# Editing a minibinder against a beta-hydroxyacyl-ACP dehydratase

The target is a beta-hydroxyacyl-ACP dehydratase from unclassified Candidatus Omnitrophota.

Target sequence: MCQKITWQNEDDFLKVFRFVDRIDGLIKGESLTAYYTLTGKEEFLKDHFENFPVMPGVLLLEMVRQAASTLLMLSNGSDKTRYRLADAEEVKFGQFVKPGSKLKVSVHLIKHENSKDLFDGRIDLVNAPFGKALSATLALVPIYQTS

Starting binder sequence: GLSKEEYKFFRELPKIIKKYMKTKDEEKAKKEIKKLLKKYGKEHLSAEIVFDAAKYDYEYYEALNQ

Here is the predicted structure of the unmutated complex.
């Protein structure tokens, strides 16, 4: 539950941002910080990997995309717009995320250009062993087929 | 959480990487990943980035399991 965010449509971001325990910072039009704990009970860990669970790198990227989409939704007062990842550049994976890891997701809006919103995004572990799990530059575009 | 369809994608992806580890055919693996991305409505992701991410994870798993 997000106790540090006050806005009219808090429930709407939960439909968009499903890798979140709380949002701990929002600067509309600028940035969003959120936290998520990998408990080890997540279904995607059953096959990734047997006896050696680790959060998939593709899901780390998806987590950042969801955070960026949430920043746009909350910044624009949008209740229905969804966003897809049009591009991802400078994608760098680092520390592996194992059960019990507490993640901090940070996204920062760089600019709006050519109908795209560009972000810097990163994920850090905020408990041992600490370190960066992911950094990337993302471009998001709206999905006009979703009503 | 993930939708049921999203979970299916992440269960199938490691199988492609496991096959790649035997064949070392990167082009074939990326083509299979592109098909998988289309099957699950994830064409917004690059097959190259998904391949790199999945390979990075799988190499970690092999190091621990070997």
């Amino acid at each position: 539950m997000c106790q540090k965010i006050t806005w009219q449509n808090e429930d709407d971001f939960l439909k968009v941002f499903r890798f979140v325990d709380r949002i701990d910072g929002l600067i509309k039009g600028e940035s969003l910080t959120a936290y998520y704990t990998l408990t080890g009970k997540e279904e995607f860990l059953k096959d990734h990997f047997e006896n050696f669970p680790v959060m998939p790198g593709v899901l780390l990227l998806e987590m950042v995309r969801q955070a960026a989409s949430t920043l746009l939704m909350l910044s624009n007062g949008s209740d229905k717009t969804r966003y897809r990842l049009a591009d991802a550049e400078e994608v760098k994976f680092g520390q592996f995320v194992k059960p019990g890891s507490k993640l901090k997701v940070s996204v920062h809006l760089i600019k709006h250009e050519n109908s795209k919103d560009l972000f810097d995004g990163r994920i850090d572990l905020v408990n041992a062993p600490f370190g960066k799990a992911l950094s990337a530059t993302l471009a998001l575009v709206p999905i006009y087929q979703t009503s | 959480g993930l939708s049921k369809e999203e979970y299916k994608f992440f269960r199938e992806l490691p199988k492609i990487i496991k096959k790649y580890m035997k064949t070392k055919d990167e082009e074939k693996a990326k083509k299979e990943i592109k098909k998988l991305l289309k099957k699950y409505g994830k064409e917004h992701l690059s097959a190259e980035i998904v391949f790199d991410a999945a390979k990075y994870d799988y190499e970690y798993y092999e190091a621990l399991n070997q």

All structures and outcomes here are computational predictions, and none has been confirmed by experiment.

## Round 1: P14L

P14L, in the binder's first helix, leaves predicted binding about the same. Pro14 only grazes the target's Asp47, His48 and Phe49, while the larger leucine rests against all three. Elsewhere, binder Tyr7 gains a hydrogen bond to target Asp47 and binder Phe10 reaches target His48, but some packing with target Val58 and Leu59 is lost. These changes may cancel out. The starting design remains the baseline, the running best on which the next edit is made.

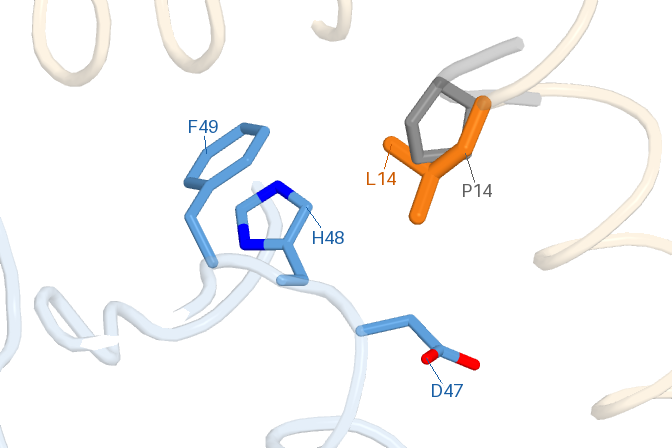
P14L beside target Asp47, His48 and Phe49, with the old side chain in gray, the new one in orange and target residues in blue. Only one of the repeated predictions is pictured each time, with dashes for its possible hydrogen bonds; the discussion ignores those that don't recur across predictions.

## Round 2: R11E

R11E reverses a charge on the first helix and performs about as well as the baseline in silico. Arg11 forms a salt bridge with target Asp47, whereas glutamate puts a negative charge beside that same acid. The tolerance suggests that this bridge contributes little, as is common when water screens an ion pair. Arg11 stays.

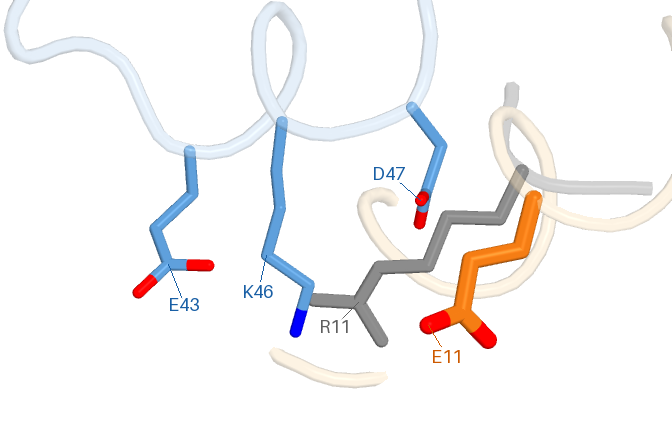
R11E near target Glu43, Lys46 and Asp47.

## Round 3: L64M

L64M, near the end of the third helix, is predicted to improve binding and enters the baseline. Both leucine and methionine lie against Phe52 in a target loop, so the partner is unchanged. Methionine is longer and more flexible, and its sulfur can interact favorably with aromatic rings, which may give it a better fit.

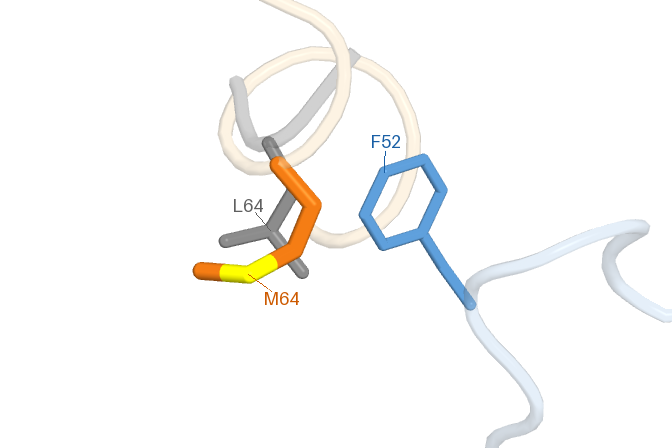
L64M next to target Phe52.

## Round 4: Y60F

Removing a hydroxyl from the third helix with Y60F is predicted to weaken binding. Tyr60 sits among the target's Phe52, Val54, Phe96 and Lys98. The variant cannot be placed reliably on the target, so its contacts are unknown. Tyrosine, with a nonpolar ring and a polar tip, plausibly suits this mix of hydrophobic residues and a lysine. The baseline keeps it.

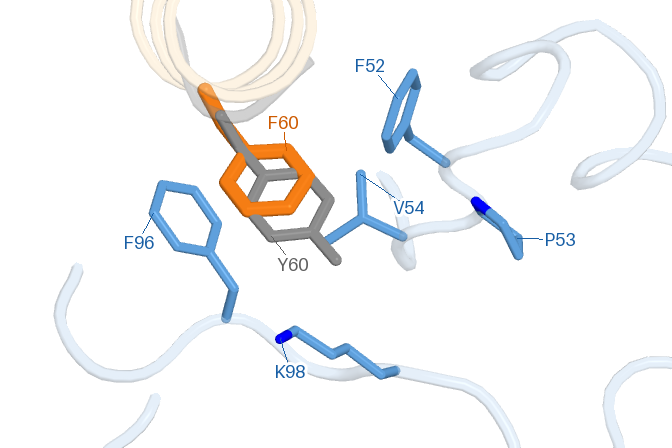
Y60F among target Phe52, Pro53, Val54, Phe96 and Lys98.

## Round 5: H44D

H44D, in a binder loop, outperforms the baseline in silico and is carried forward. His44 leans on Leu85 in a target strand, while Asp44 contacts the neighboring Arg84. A negative side chain beside a positive arginine is a likely source of the gain, although the modelled contact at this stage is not a salt bridge.

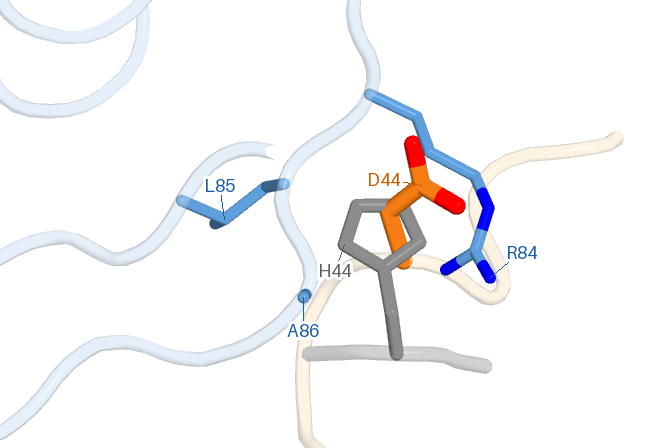
H44D alongside target Arg84, Leu85 and Ala86.

## Round 6: Y56V

With Y56V in the third helix, the design is predicted to bind worse. Tyr56 lies along target Phe93, Gly94 and Phe96 and hydrogen bonds to the backbone of the last two. Valine retains only the packing with Phe96, probably because it is too short to span this loop and has no hydroxyl. Binder Tyr60 also loses contact with target Val54. A new salt bridge from binder Asp44 to target Arg84 does not make up the difference, and the edit is dropped.

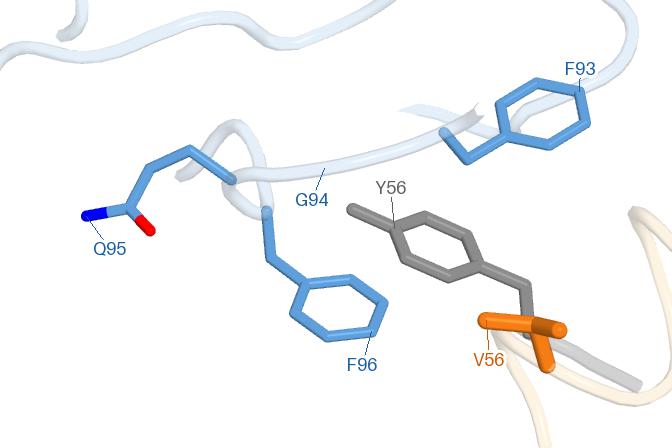
Y56V beside target Phe93, Gly94, Gln95 and Phe96.

## Round 7: D57E

D57E lengthens an acidic side chain on the third helix by one carbon and is predicted to impair binding severely. Asp57 nestles against target His48, Phe49 and Pro56, with hydrogen bonds to His48 and the backbone of target Gly57. Glutamate keeps all of this and also reaches target Phe96, so the local contacts do not explain the loss.

Elsewhere, binder Tyr60 loses target Val54 and Lys98, and binder Glu6 approaches the like-charged target Glu62. Perhaps the longer side chain can keep its hydrogen bonds only by displacing the binder. Asp57 stays.

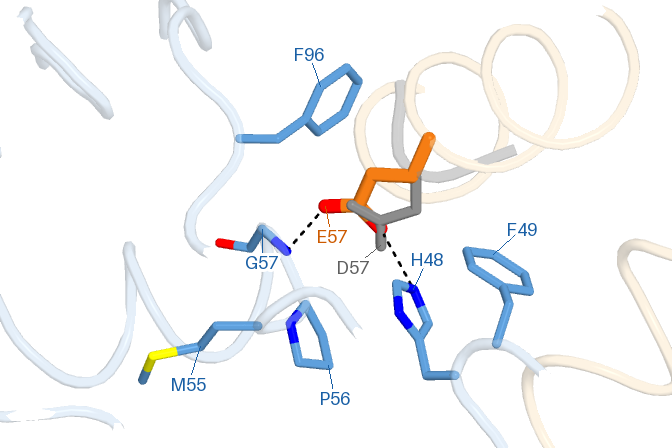
D57E among target His48, Phe49, Met55, Pro56, Gly57 and Phe96.

## Round 8: Y60V

Y60V is far inferior by the score and is discarded. Its position on the target is too uncertain to say what replaces the contacts of Tyr60 with target Phe52, Val54, Phe96 and Lys98. Read alongside the milder loss from Y60F, this suggests that both ring and hydroxyl matter. Valine's low preference for helices could add to the cost.

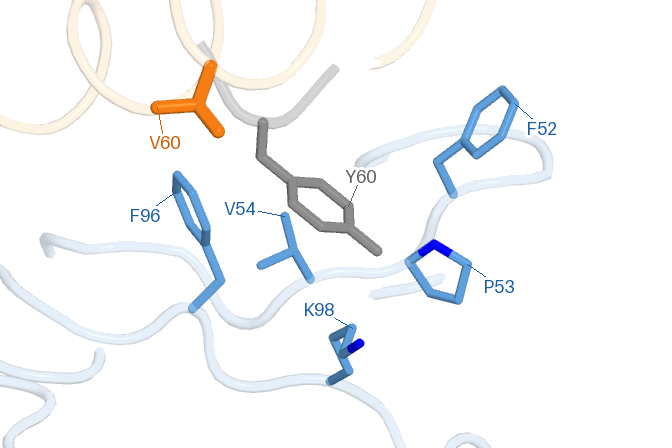
Y60V laid onto the baseline's pose, with target Phe52, Pro53, Val54, Phe96 and Lys98.

## Round 9: Y61R

Y61R, one position further along the helix, is predicted to bind much worse. Tyr61 rests against the rings of target Phe49 and Phe52, and the arginine variant yields no trustworthy arrangement for comparison. Arginine can pair with aromatic rings, but this patch seems to prefer a broad, neutral side chain. Tyr61 is retained.

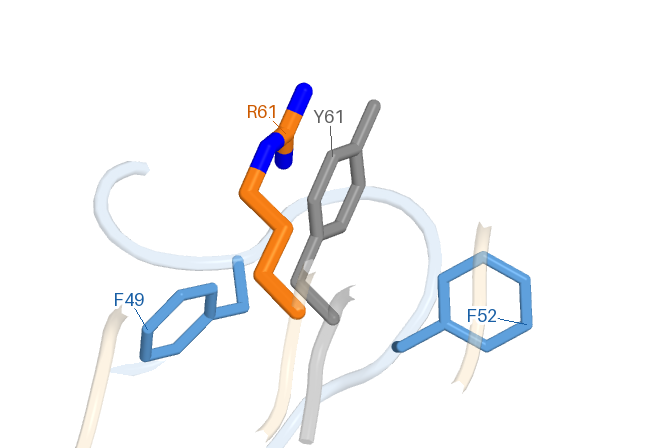
Y61R near target Phe49 and Phe52.

## Round 10: P14M

P14M is predicted to strengthen binding and joins the baseline. Where proline only brushes target His48 and Phe49, methionine settles against both. Binder Leu2 picks up target Phe19, and binder Leu13 replaces binder Val50 against target Val58. Less favorably, binder Asp44 loses its packing with target Arg84, and binder Glu6 nears target Glu62.

Leucine also removes the proline and reaches this loop, yet brings no gain in round 1. Methionine's flexible, unbranched shape may make the difference, though the two edits are made on different baselines.

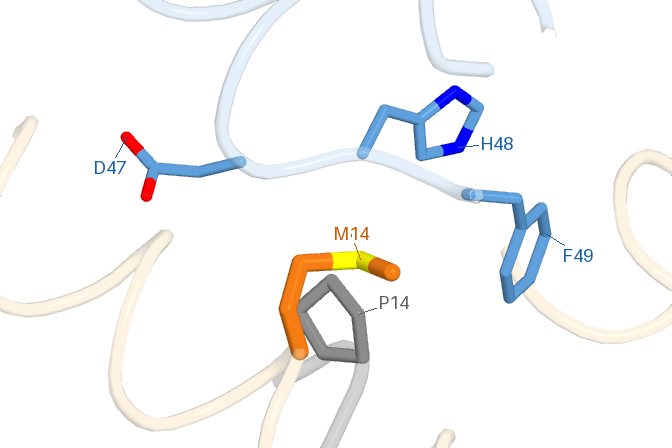
P14M with the old binder laid onto the new pose, beside target Asp47, His48 and Phe49.

## Round 11: A54V

A54V, in the third helix, is superior by the score and becomes part of the baseline. Ala54 only skims target Val58, and the new valine has no consistent target contact, so direct packing does not explain the gain.

The effect may be a small repositioning of the helix. Binder Tyr56 gains contact with target Gly57 and a hydrogen bond to the backbone of target Gln95. In exchange, binder Tyr7 loses its hydrogen bond to target Asp47, and binder Tyr58 and Tyr61 part from target Phe49 and Phe52, respectively.

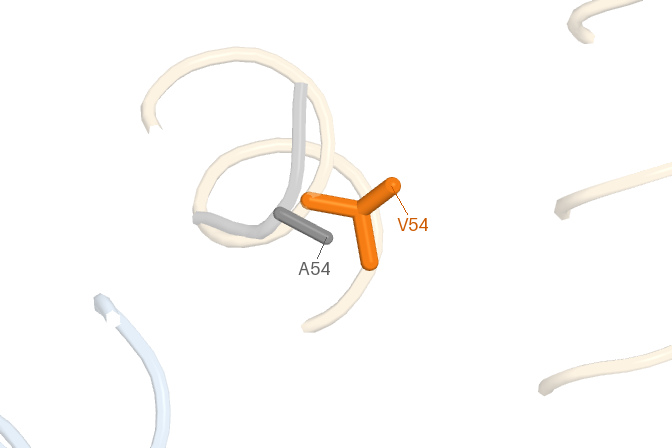
A54V, with no target residue close enough to be drawn.

## Round 12: E6F

E6F, on the first helix, underperforms in silico. Glu6 forms a salt bridge with target Arg18 but also lies near the negative target Glu62. Phenylalanine removes both charge interactions and touches target Leu59 and Glu62, while binder Leu2 and Tyr7 lose contact with target Phe44. The bridge and the lost packing are apparently worth more than relief from the repulsion, and Glu6 stays.

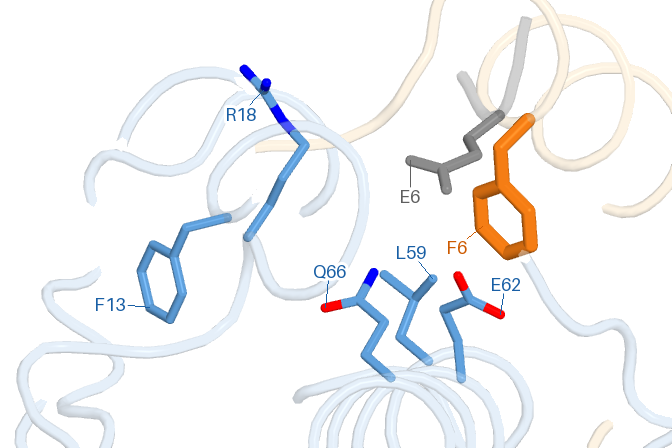
E6F among target Phe13, Arg18, Leu59, Glu62 and Gln66.

## Round 13: Y56F

Y56F is predicted to weaken binding sharply and is not kept. In this baseline, Tyr56 contacts target Gly57, Leu60, Phe93 and Phe96 and hydrogen bonds to the backbone of target Gly94 and Gln95. Phenylalanine holds on to only the aromatic partners. Both it and the earlier valine forfeit the backbone hydrogen bonds, which points to the hydroxyl as an anchor that a ring alone cannot replace.

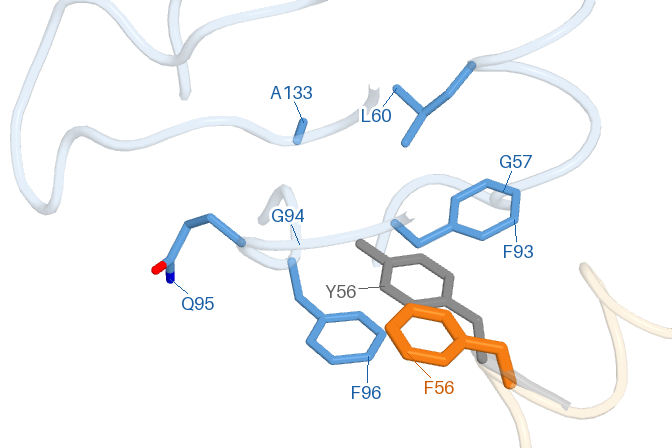
Y56F with target Gly57, Leu60, Phe93, Gly94, Gln95, Phe96 and Ala133.

## Round 14: K42V

The loop edit K42V is predicted to impair binding. Neither lysine nor valine makes lasting contact with the target, so the effect is presumably indirect. Binder Tyr56 loses its contact with target Gly57 and its hydrogen bond to target Gln95. That may outweigh a new backbone hydrogen bond from binder Gly1 to target Arg18 and the return of binder Tyr61 to target Phe52. The baseline keeps Lys42.

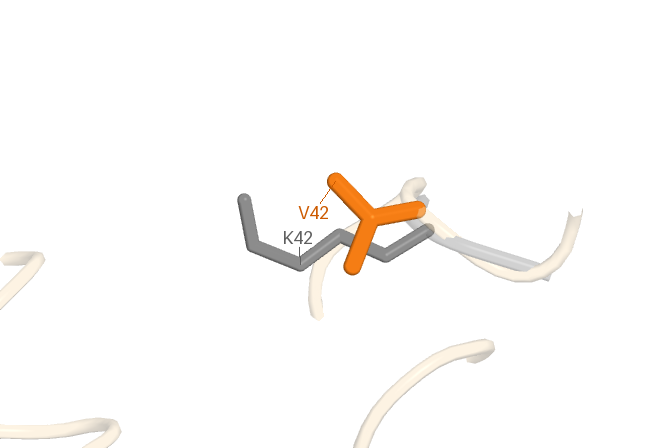
K42V, with no target residue near enough to appear.

## Round 15: M64V

M64V is inferior by the score, so Met64 remains. Valine still touches target Phe52, as methionine and leucine do, and the contacts alone do not separate them. Since methionine is preferred to both branched residues, reach and flexibility probably count for more here than hydrophobicity alone.

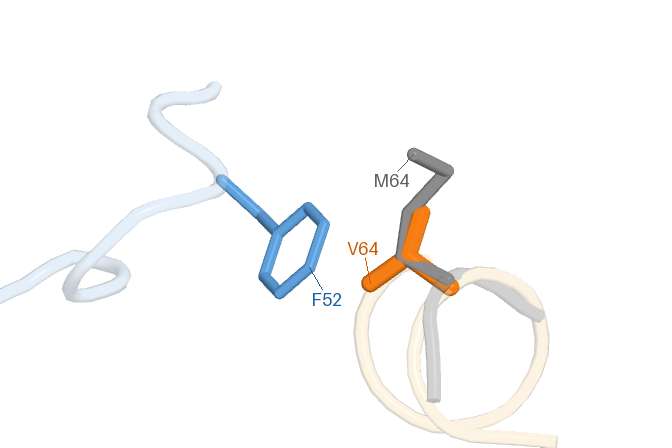
M64V next to target Phe52.

## Round 16: Y61D

Y61D underperforms by a wide margin in silico and is set aside. Both Tyr61 and the aspartate contact target Phe49, but a small carboxylate offers little nonpolar surface and is costly to pull away from water. Together with Y61R, this suggests that neither charge can stand in for the aromatic ring.

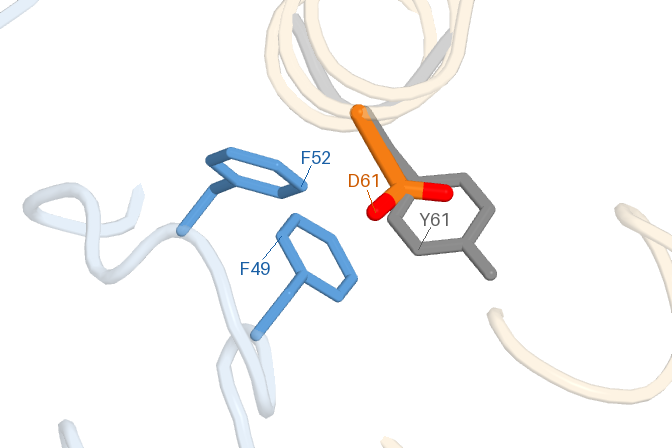
Y61D near target Phe49 and Phe52.

## The best design

The best design carries P14M, H44D, A54V and L64M. It is predicted to bind far better than the starting design, and its interface is modelled with confidence.

Final binder sequence: GLSKEEYKFFRELMKIIKKYMKTKDEEKAKKEIKKLLKKYGKEDLSAEIVFDAVKYDYEYYEAMNQ

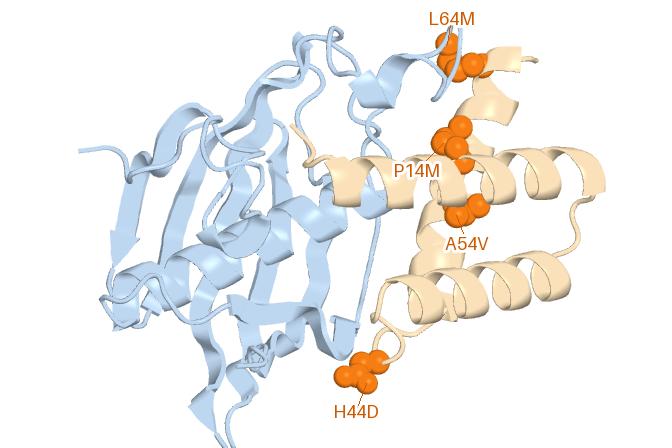
The whole final complex, with the target in pale blue, the binder in pale orange and the side chains that differ from the start as orange spheres.

## What this target wants from a binder

The predictions favor an interface centered on the binder's third helix, set against target loops rich in phenylalanine. Position 56 wants tyrosine, with its ring against target Phe93 and Phe96 and hydrogen bonds to the nearby backbone. Position 57 wants the short reach of aspartate toward target His48 and Gly57. Tyrosine is also the best residue tried at position 60, among target Phe52, Val54, Phe96 and Lys98, and at position 61, against target Phe49.

Around this core, the predictions favor flexible methionines at binder position 14, by the target's His48 loop, and at position 64, on target Phe52. Acidic side chains suit positions 6 and 44, which form salt bridges with target Arg18 and Arg84 in the final model. Valine at binder position 54 and lysine at 42 appear to help indirectly, while position 11 tolerates either charge.

The edits to avoid, by these predictions, are removing the hydroxyl or ring from binder Tyr56 or Tyr60, lengthening Asp57, placing a charge at position 61, shortening Met64 and trading Glu6 for a hydrophobic ring. Even conservative swaps such as tyrosine to phenylalanine or aspartate to glutamate can carry a large predicted cost where the binder hydrogen bonds to this target's backbone.